# Side-chain substitutions in a minibinder against an Asp23/Gls24 family protein

An exposed β-strand poses a problem of recognition: its backbone can hydrogen-bond to almost any other strand, so a binder must also match the nonpolar and charged side chains around it. The target here, an Asp23/Gls24 family protein from Actinomycetes, presents such a strand beside a helix and several loops.

Target sequence, possibly one domain of the protein: MTTEELAQQVAAAVRAHPAVARLDGGAFGAVATYLPGRRLVGVRIGEGDEPVEVAVVLHADQPIPEVVRALRRDVSRICGGAAVDITVSDLAIPDEA

Starting 63-residue minibinder: SITIIYPDNGEAEIRIGDVEMTIPSEDLLKVTLERIGKGWYRFTLEYLENGEYKILIHIERRR

Predicted complex (target, then binder):
């Protein structure tokens, strides 16, 4: 599985979590994967033993510690047990769609 | 705005307004975001500091 395919699989799993409002680039847009013709925001696969980085905006009414644990578990599983850094870069009010 | 970084080491690094703090991730108990007026928003953080319950309030405008 290529880094690009892995990042897409991670992004899909993160977006599927009901507490996640959207992926986000973190501070200064640094958390991203570059794909042909586009930028995948919110996931960066690390090199070597670097952690996988995920940045999200969560819905405001969510139990953040539990959500972060679930996201870490799912992303780590997809990435073969890699360490995972989760950034919550903002909260969204549910009716802001 | 609020940023919470959860490195894979059991900590939460919190930046909100001019406040920056690092606490065990389990000690960040609750974060609430409420709209309190047109374009005005209130974050409320409930957390433990050395076992003591603390509340931090940050109010900001969003456009």

All structures and binding outcomes are computational predictions, not measurements.

In the starting model, the binder's first strand pairs with the target through backbone hydrogen bonds, I4 with target V88 and Y6 with target I86. Each step modifies the best design so far and is compared with it. Substitutions are carried forward only where stated.

## 1. L33E

L33E, in the binder's fourth strand, is predicted to be deleterious. The leucine lies against target A60, L91 and I93. Glutamate still reaches L91 and I93, but loses A60 and brings its carboxylate near target D90. A negative charge probably suits neither the nonpolar patch nor its acidic neighbour.

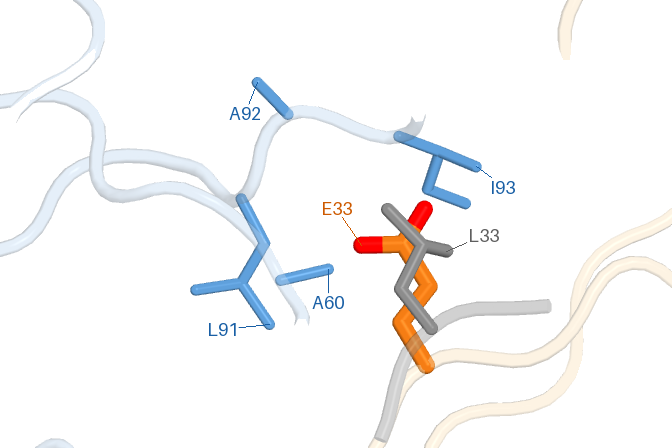
L33E beside target A60, L91, A92 and I93, with the old side chain in gray, the new one in orange and target residues in blue. Here and below, any dashes link polar atoms that lie close in one sampled model; the description keeps to bonds found in a majority of the models.

## 2. I2L and K30E

The design with I2L and K30E scores above the start, and both substitutions are carried forward. In the first strand, leucine meets target L91 just as isoleucine does. Binder position 30, in the fourth strand, has no persistent target contact with either charge. The contacts do not explain the gain, and neither substitution can be credited alone.

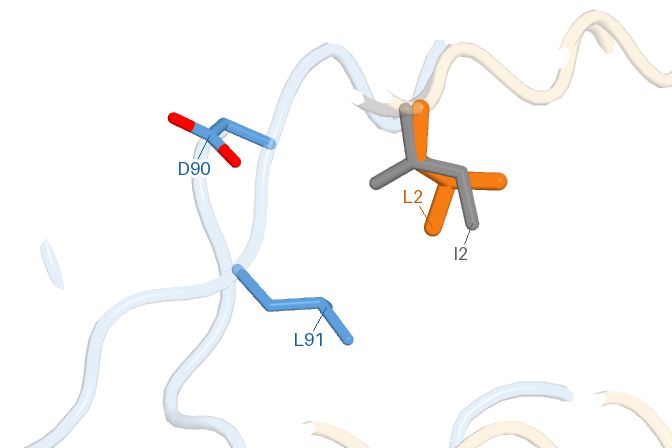
I2L with target D90 and L91.

## 3. R62T

With R62T, near the binder's C-terminus, the design is expected to be a weaker binder. The arginine forms a salt bridge with target D90 and a hydrogen bond to the backbone of target L91. Threonine, short and uncharged, makes neither, which probably accounts for the decline.

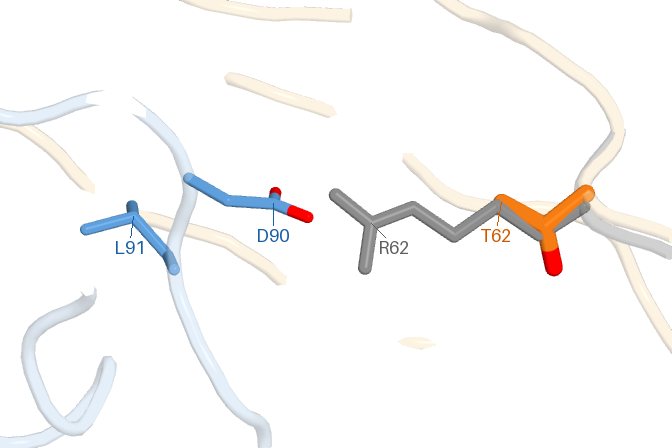
R62T near target D90 and L91.

## 4. L28M

The loop substitution L28M scores far below the best design so far. Leucine only grazes target P65, whereas methionine rests against target P63. Elsewhere, binder L33 leaves target L91 and I93 for P94, and binder R62 loses its salt bridge to target D90. Binder Y6 and D8 gain contacts with target I64 and V84, respectively, but these apparently cannot offset what looks like a shift in how the binder sits.

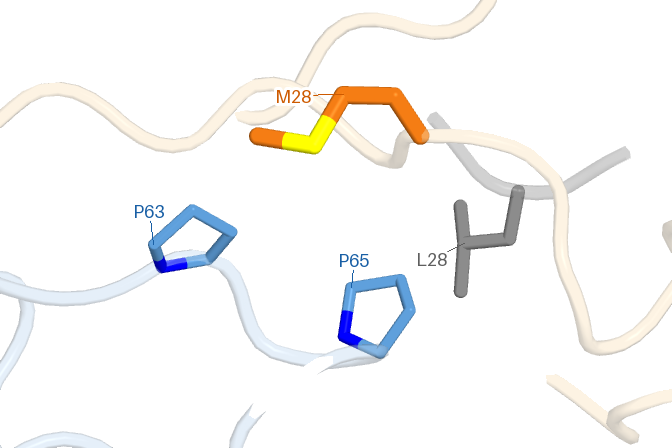
L28M with target P63 and P65.

## 5. T3R and L29W

Together, T3R in the first strand and L29W in the fourth are predicted to be strongly deleterious. Both original residues merely skim the target, while the new arginine lies against target T87 and the tryptophan against target I64. As in step 4, however, binder L33 trades target L91 and I93 for P94, and the salt bridge from binder R62 disappears. Added bulk at either position may displace the binder.

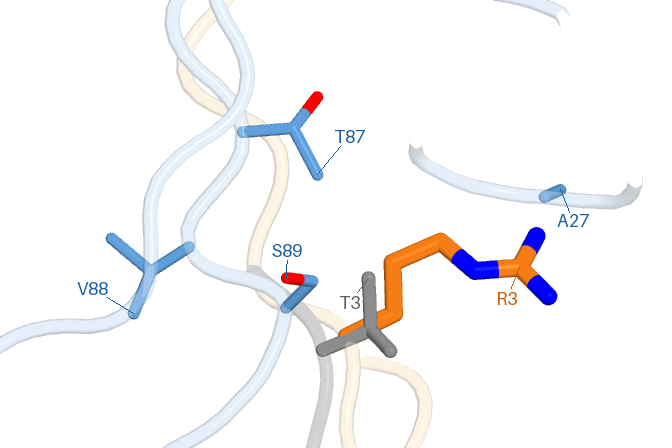
T3R with target A27, T87, V88 and S89.

## 6. T3I and Y6K

Combining T3I and Y6K in the first strand is expected to give a much weaker binder. Isoleucine at position 3 stays marginal to the interface. Lysine preserves the tyrosine's backbone hydrogen bonds and its contact with target V68, but loses its packing with target I86. Binder D8 also loses a hydrogen bond to the backbone of target V84. Replacing an aromatic ring with a charge in nonpolar surroundings is a plausible cause, although this step does not isolate it.

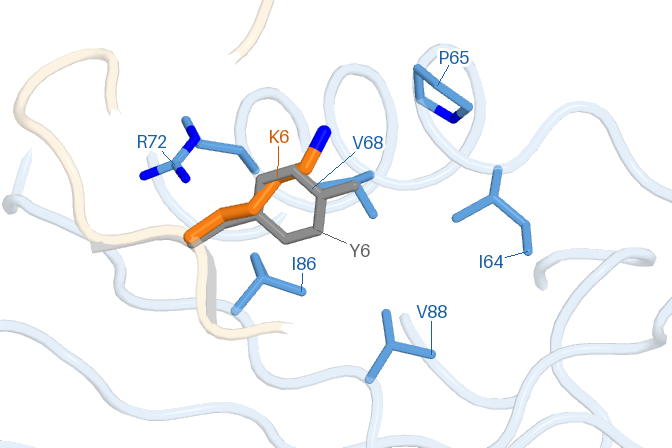
Y6K among target I64, P65, V68, R72, I86 and V88.

## 7. P7R

P7R, at the end of the first strand, is predicted to be beneficial and is carried forward. The backbone hydrogen bond to target R72 persists, and the arginine adds a salt bridge to target D85. Binder Y6 now also reaches target V88, and binder R35 pairs with target E96, while binder D8 gives up its packing with target R72 and its hydrogen bond to target V84. Complementing the charge of target D85 is the simplest explanation, though release from proline's backbone constraint may contribute.

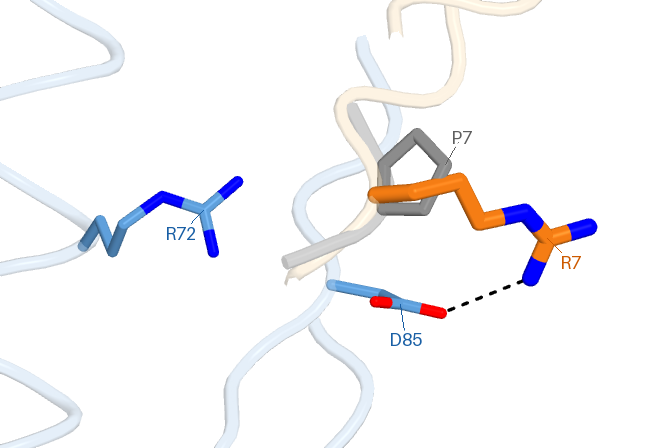
P7R with target R72 and D85.

## 8. L2D and I4V

The first-strand pair L2D and I4V scores far below the best design so far. Aspartate loses the leucine's contact with target L91 and sits loosely beside target V88, S89 and D90. Valine retains the backbone pairing with target V88. Binder Y6 loses its packing with target I86, while binder T3 and I5 gain target S89 and T87. Exchanging a nonpolar contact for a carboxylate near target D90 is probably costly, but the smaller valine may share responsibility.

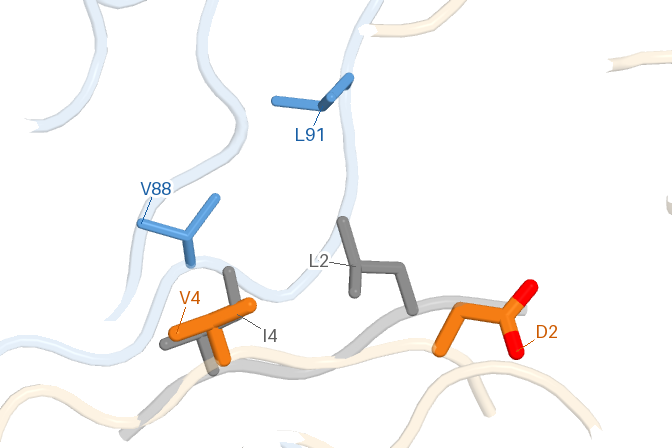
L2D and I4V with target V88 and L91.

## 9. Y53R

Y53R, in the sixth strand, is predicted to be neutral. Neither side chain engages the target consistently. The salt bridge between binder R35 and target E96 disappears without evident cost, suggesting that it contributes little.

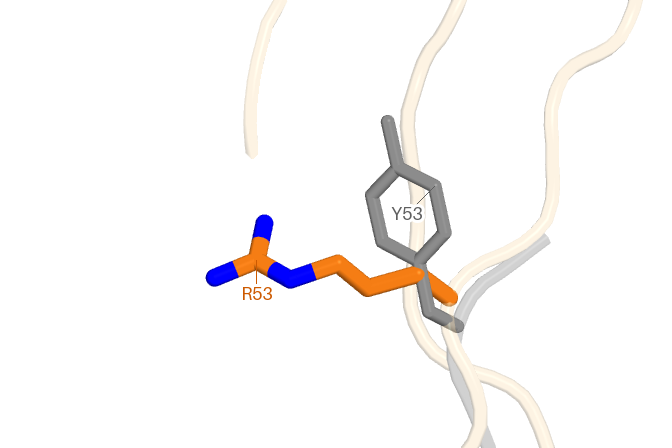
Y53R, with no target residue close enough to draw.

## 10. E46I

The E46I variant scores about level with the best design so far. This fifth-strand position makes no lasting target contact as glutamate or isoleucine, which is consistent with its tolerating a large change in chemistry.

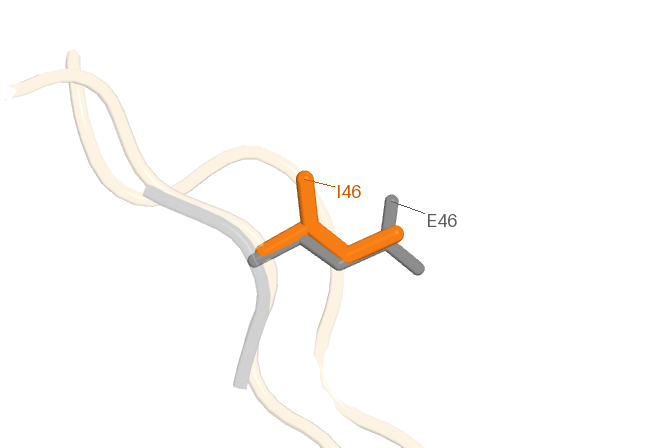
E46I, with no target residue within drawing range.

## 11. L33V and F43L

With L33V and F43L, the design is expected to be a weaker binder. Valine maintains the contacts of position 33 with target L91 and I93. In the fifth strand, however, leucine no longer reaches target L91 as phenylalanine does. Both substitutions shrink side chains around the same target leucine, so poorer burial is a likely cause, though their effects cannot be separated.

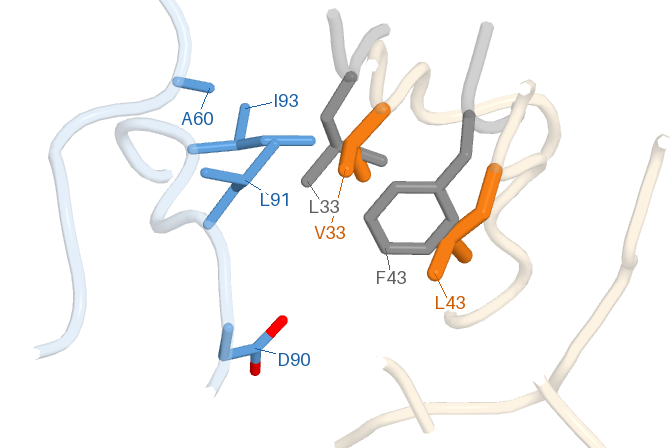
L33V and F43L with target A60, D90, L91 and I93.

## 12. D8K and R62W

The loop substitutions D8K and R62W are together predicted to be deleterious. Lysine removes a negative charge near target D85, keeps the contacts with target A83 and D85, touches target P51 and hydrogen-bonds to the backbone of target D49. Tryptophan forfeits the salt bridge and only brushes target D90 and L91. Given step 3, that loss may outweigh the new contacts. The effect of D8K alone is unknown.

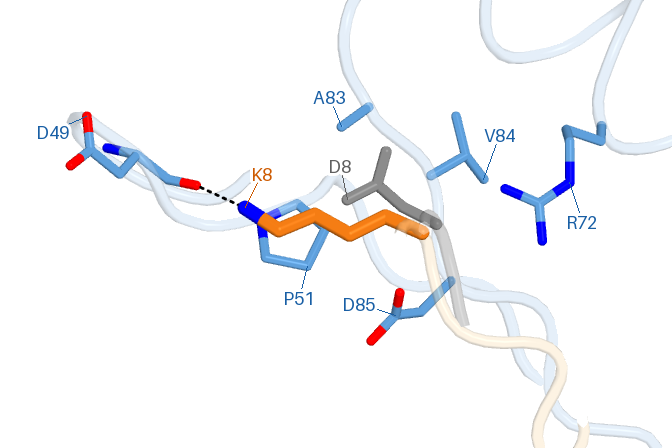
D8K among target D49, P51, R72, A83, V84 and D85.

## 13. L33F

L33F is predicted to be neutral. Phenylalanine keeps the leucine's contacts with target L91 and I93 and adds target A60. The patch appears to accept a larger nonpolar side chain, in contrast to the glutamate of step 1, but the extra contact brings no clear advantage.

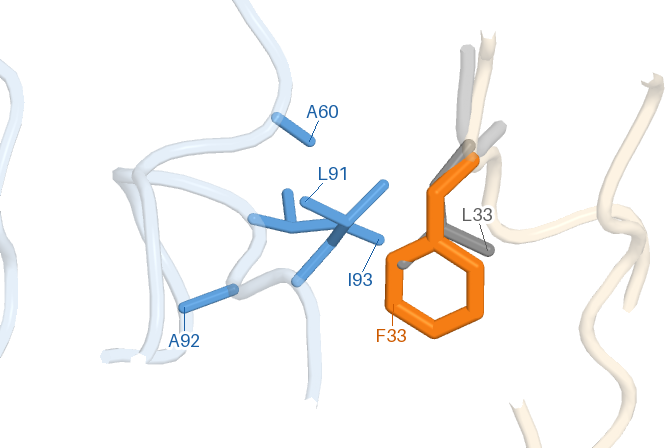
L33F with target A60, L91, A92 and I93.

## 14. Y6I and F43Y

A design carrying Y6I and F43Y scores below the best design so far. Isoleucine retains the backbone hydrogen bonds and the contact with target V68, but its side chain misses target I86 and V88. Tyrosine at position 43 exchanges packing with target L91 for a hydrogen bond to target D90. Among other rearrangements, binder V31 leaves target I64 and binder R7 loses its hydrogen bond to target R72. Reduced nonpolar contact at either substituted position could explain the result.

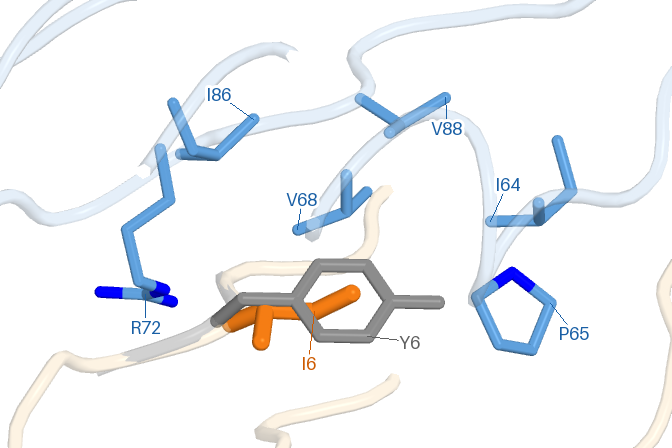
Y6I among target I64, P65, V68, R72, I86 and V88.

## 15. L28M

L28M, now in a design containing R7, is again predicted to be strongly deleterious. This time methionine finds no stable partner on the target. Binder L33 once more loses target L91 and I93, and binder Y41 loses a hydrogen bond to target E96. Gains elsewhere, including a salt bridge from binder E26 to target R72, do not compensate. The repetition suggests that L28 indirectly helps position the binder's fourth strand.

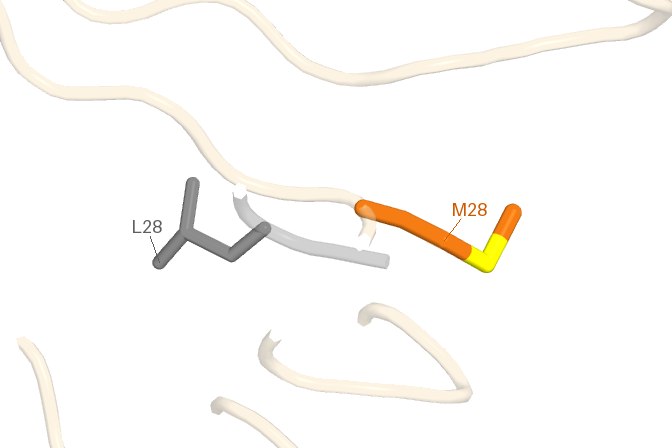
L28M, with no target residue near enough to appear.

## 16. L2M and V31E

Introducing L2M and V31E is expected to yield a much weaker binder. Beforehand, the leucine contacts target L91 and the valine, in the fourth strand, contacts target I64. The variant cannot be placed reliably on the target, so its contacts are unknown. A carboxylate facing nonpolar target I64 seems the more disruptive change, but this is an inference from chemistry alone.

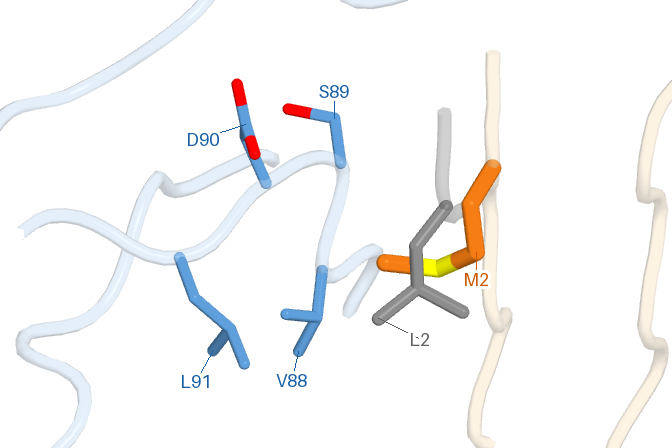
L2M with target V88, S89, D90 and L91.

## 17. T3I and R62K

T3I with R62K scores below the best design so far. Isoleucine settles against target A27 and S89, while lysine, despite its charge, does not sustain the salt bridge to target D90. Binder R63 takes over that pairing, and binder F43 loses target L91. Arginine's longer reach and guanidinium group may matter at position 62, although a cost from T3I cannot be excluded.

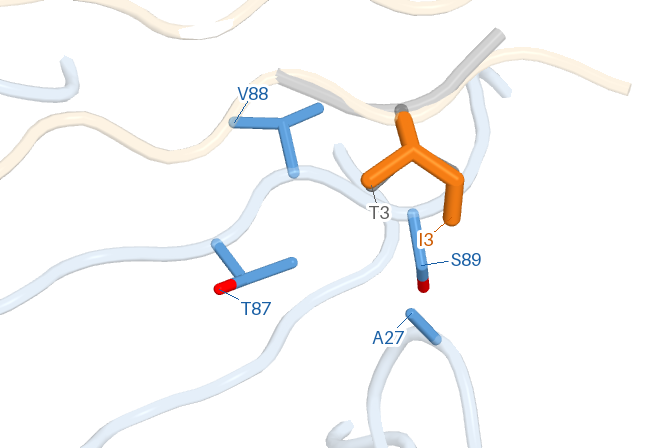
T3I with target A27, T87, V88 and S89.

## 18. E30D

E30D is predicted to be neutral. Glutamate and aspartate both make only glancing contact with target P65, so shortening this peripheral side chain while keeping its charge appears to matter little.

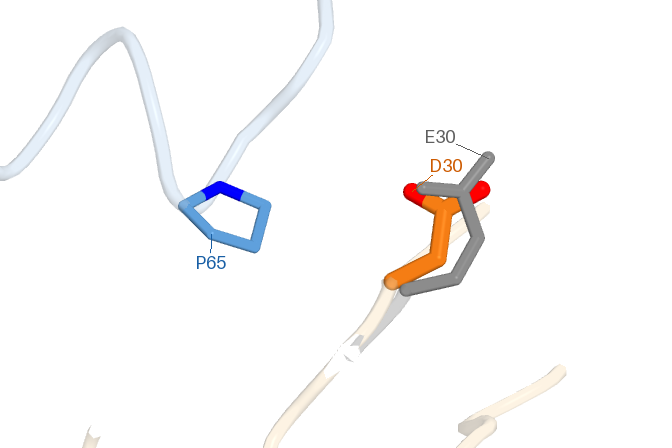
E30D beside target P65.

## The resulting design and what the target favors

The overall best design is that of step 7, carrying I2L, K30E and P7R. It scores far above the start, and its interface is predicted with confidence.

Final sequence: SLTIIYRDNGEAEIRIGDVEMTIPSEDLLEVTLERIGKGWYRFTLEYLENGEYKILIHIERRR

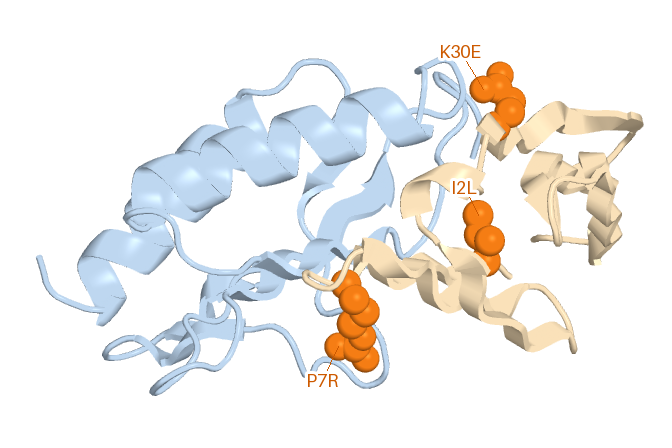
The whole final complex, with the target in pale blue, the binder in pale orange and side chains that differ from the start as orange spheres.

The predictions favor a binder that pairs its backbone with target I86 and V88, through positions 6 and 4, and covers the nonpolar surfaces nearby. Tyrosine at binder position 6 spans target V68, I86 and V88, and valine at position 31 meets target I64. Binder L2, L33, Y41 and F43 surround target L91 and I93, with leucine or phenylalanine serving about equally at position 33. The evidence for positions 2, 6, 31 and 43 comes from paired substitutions and is less certain, and Y41 is untested.

Around this core, the predictions favor arginine at binder positions 7 and 62, facing target D85 and D90, each supported by a single substitution. They also favor keeping leucine at position 28, despite its minimal direct contact. Positions 30, 46 and 53 tolerate the changes tried.

The predictions disfavor designs that put charge on the nonpolar patches, shrink the side chains covering them, or add bulk at positions 3 and 29 together. They also weigh heavily against gaining peripheral contacts at the expense of the packing between binder position 33 and target L91 and I93.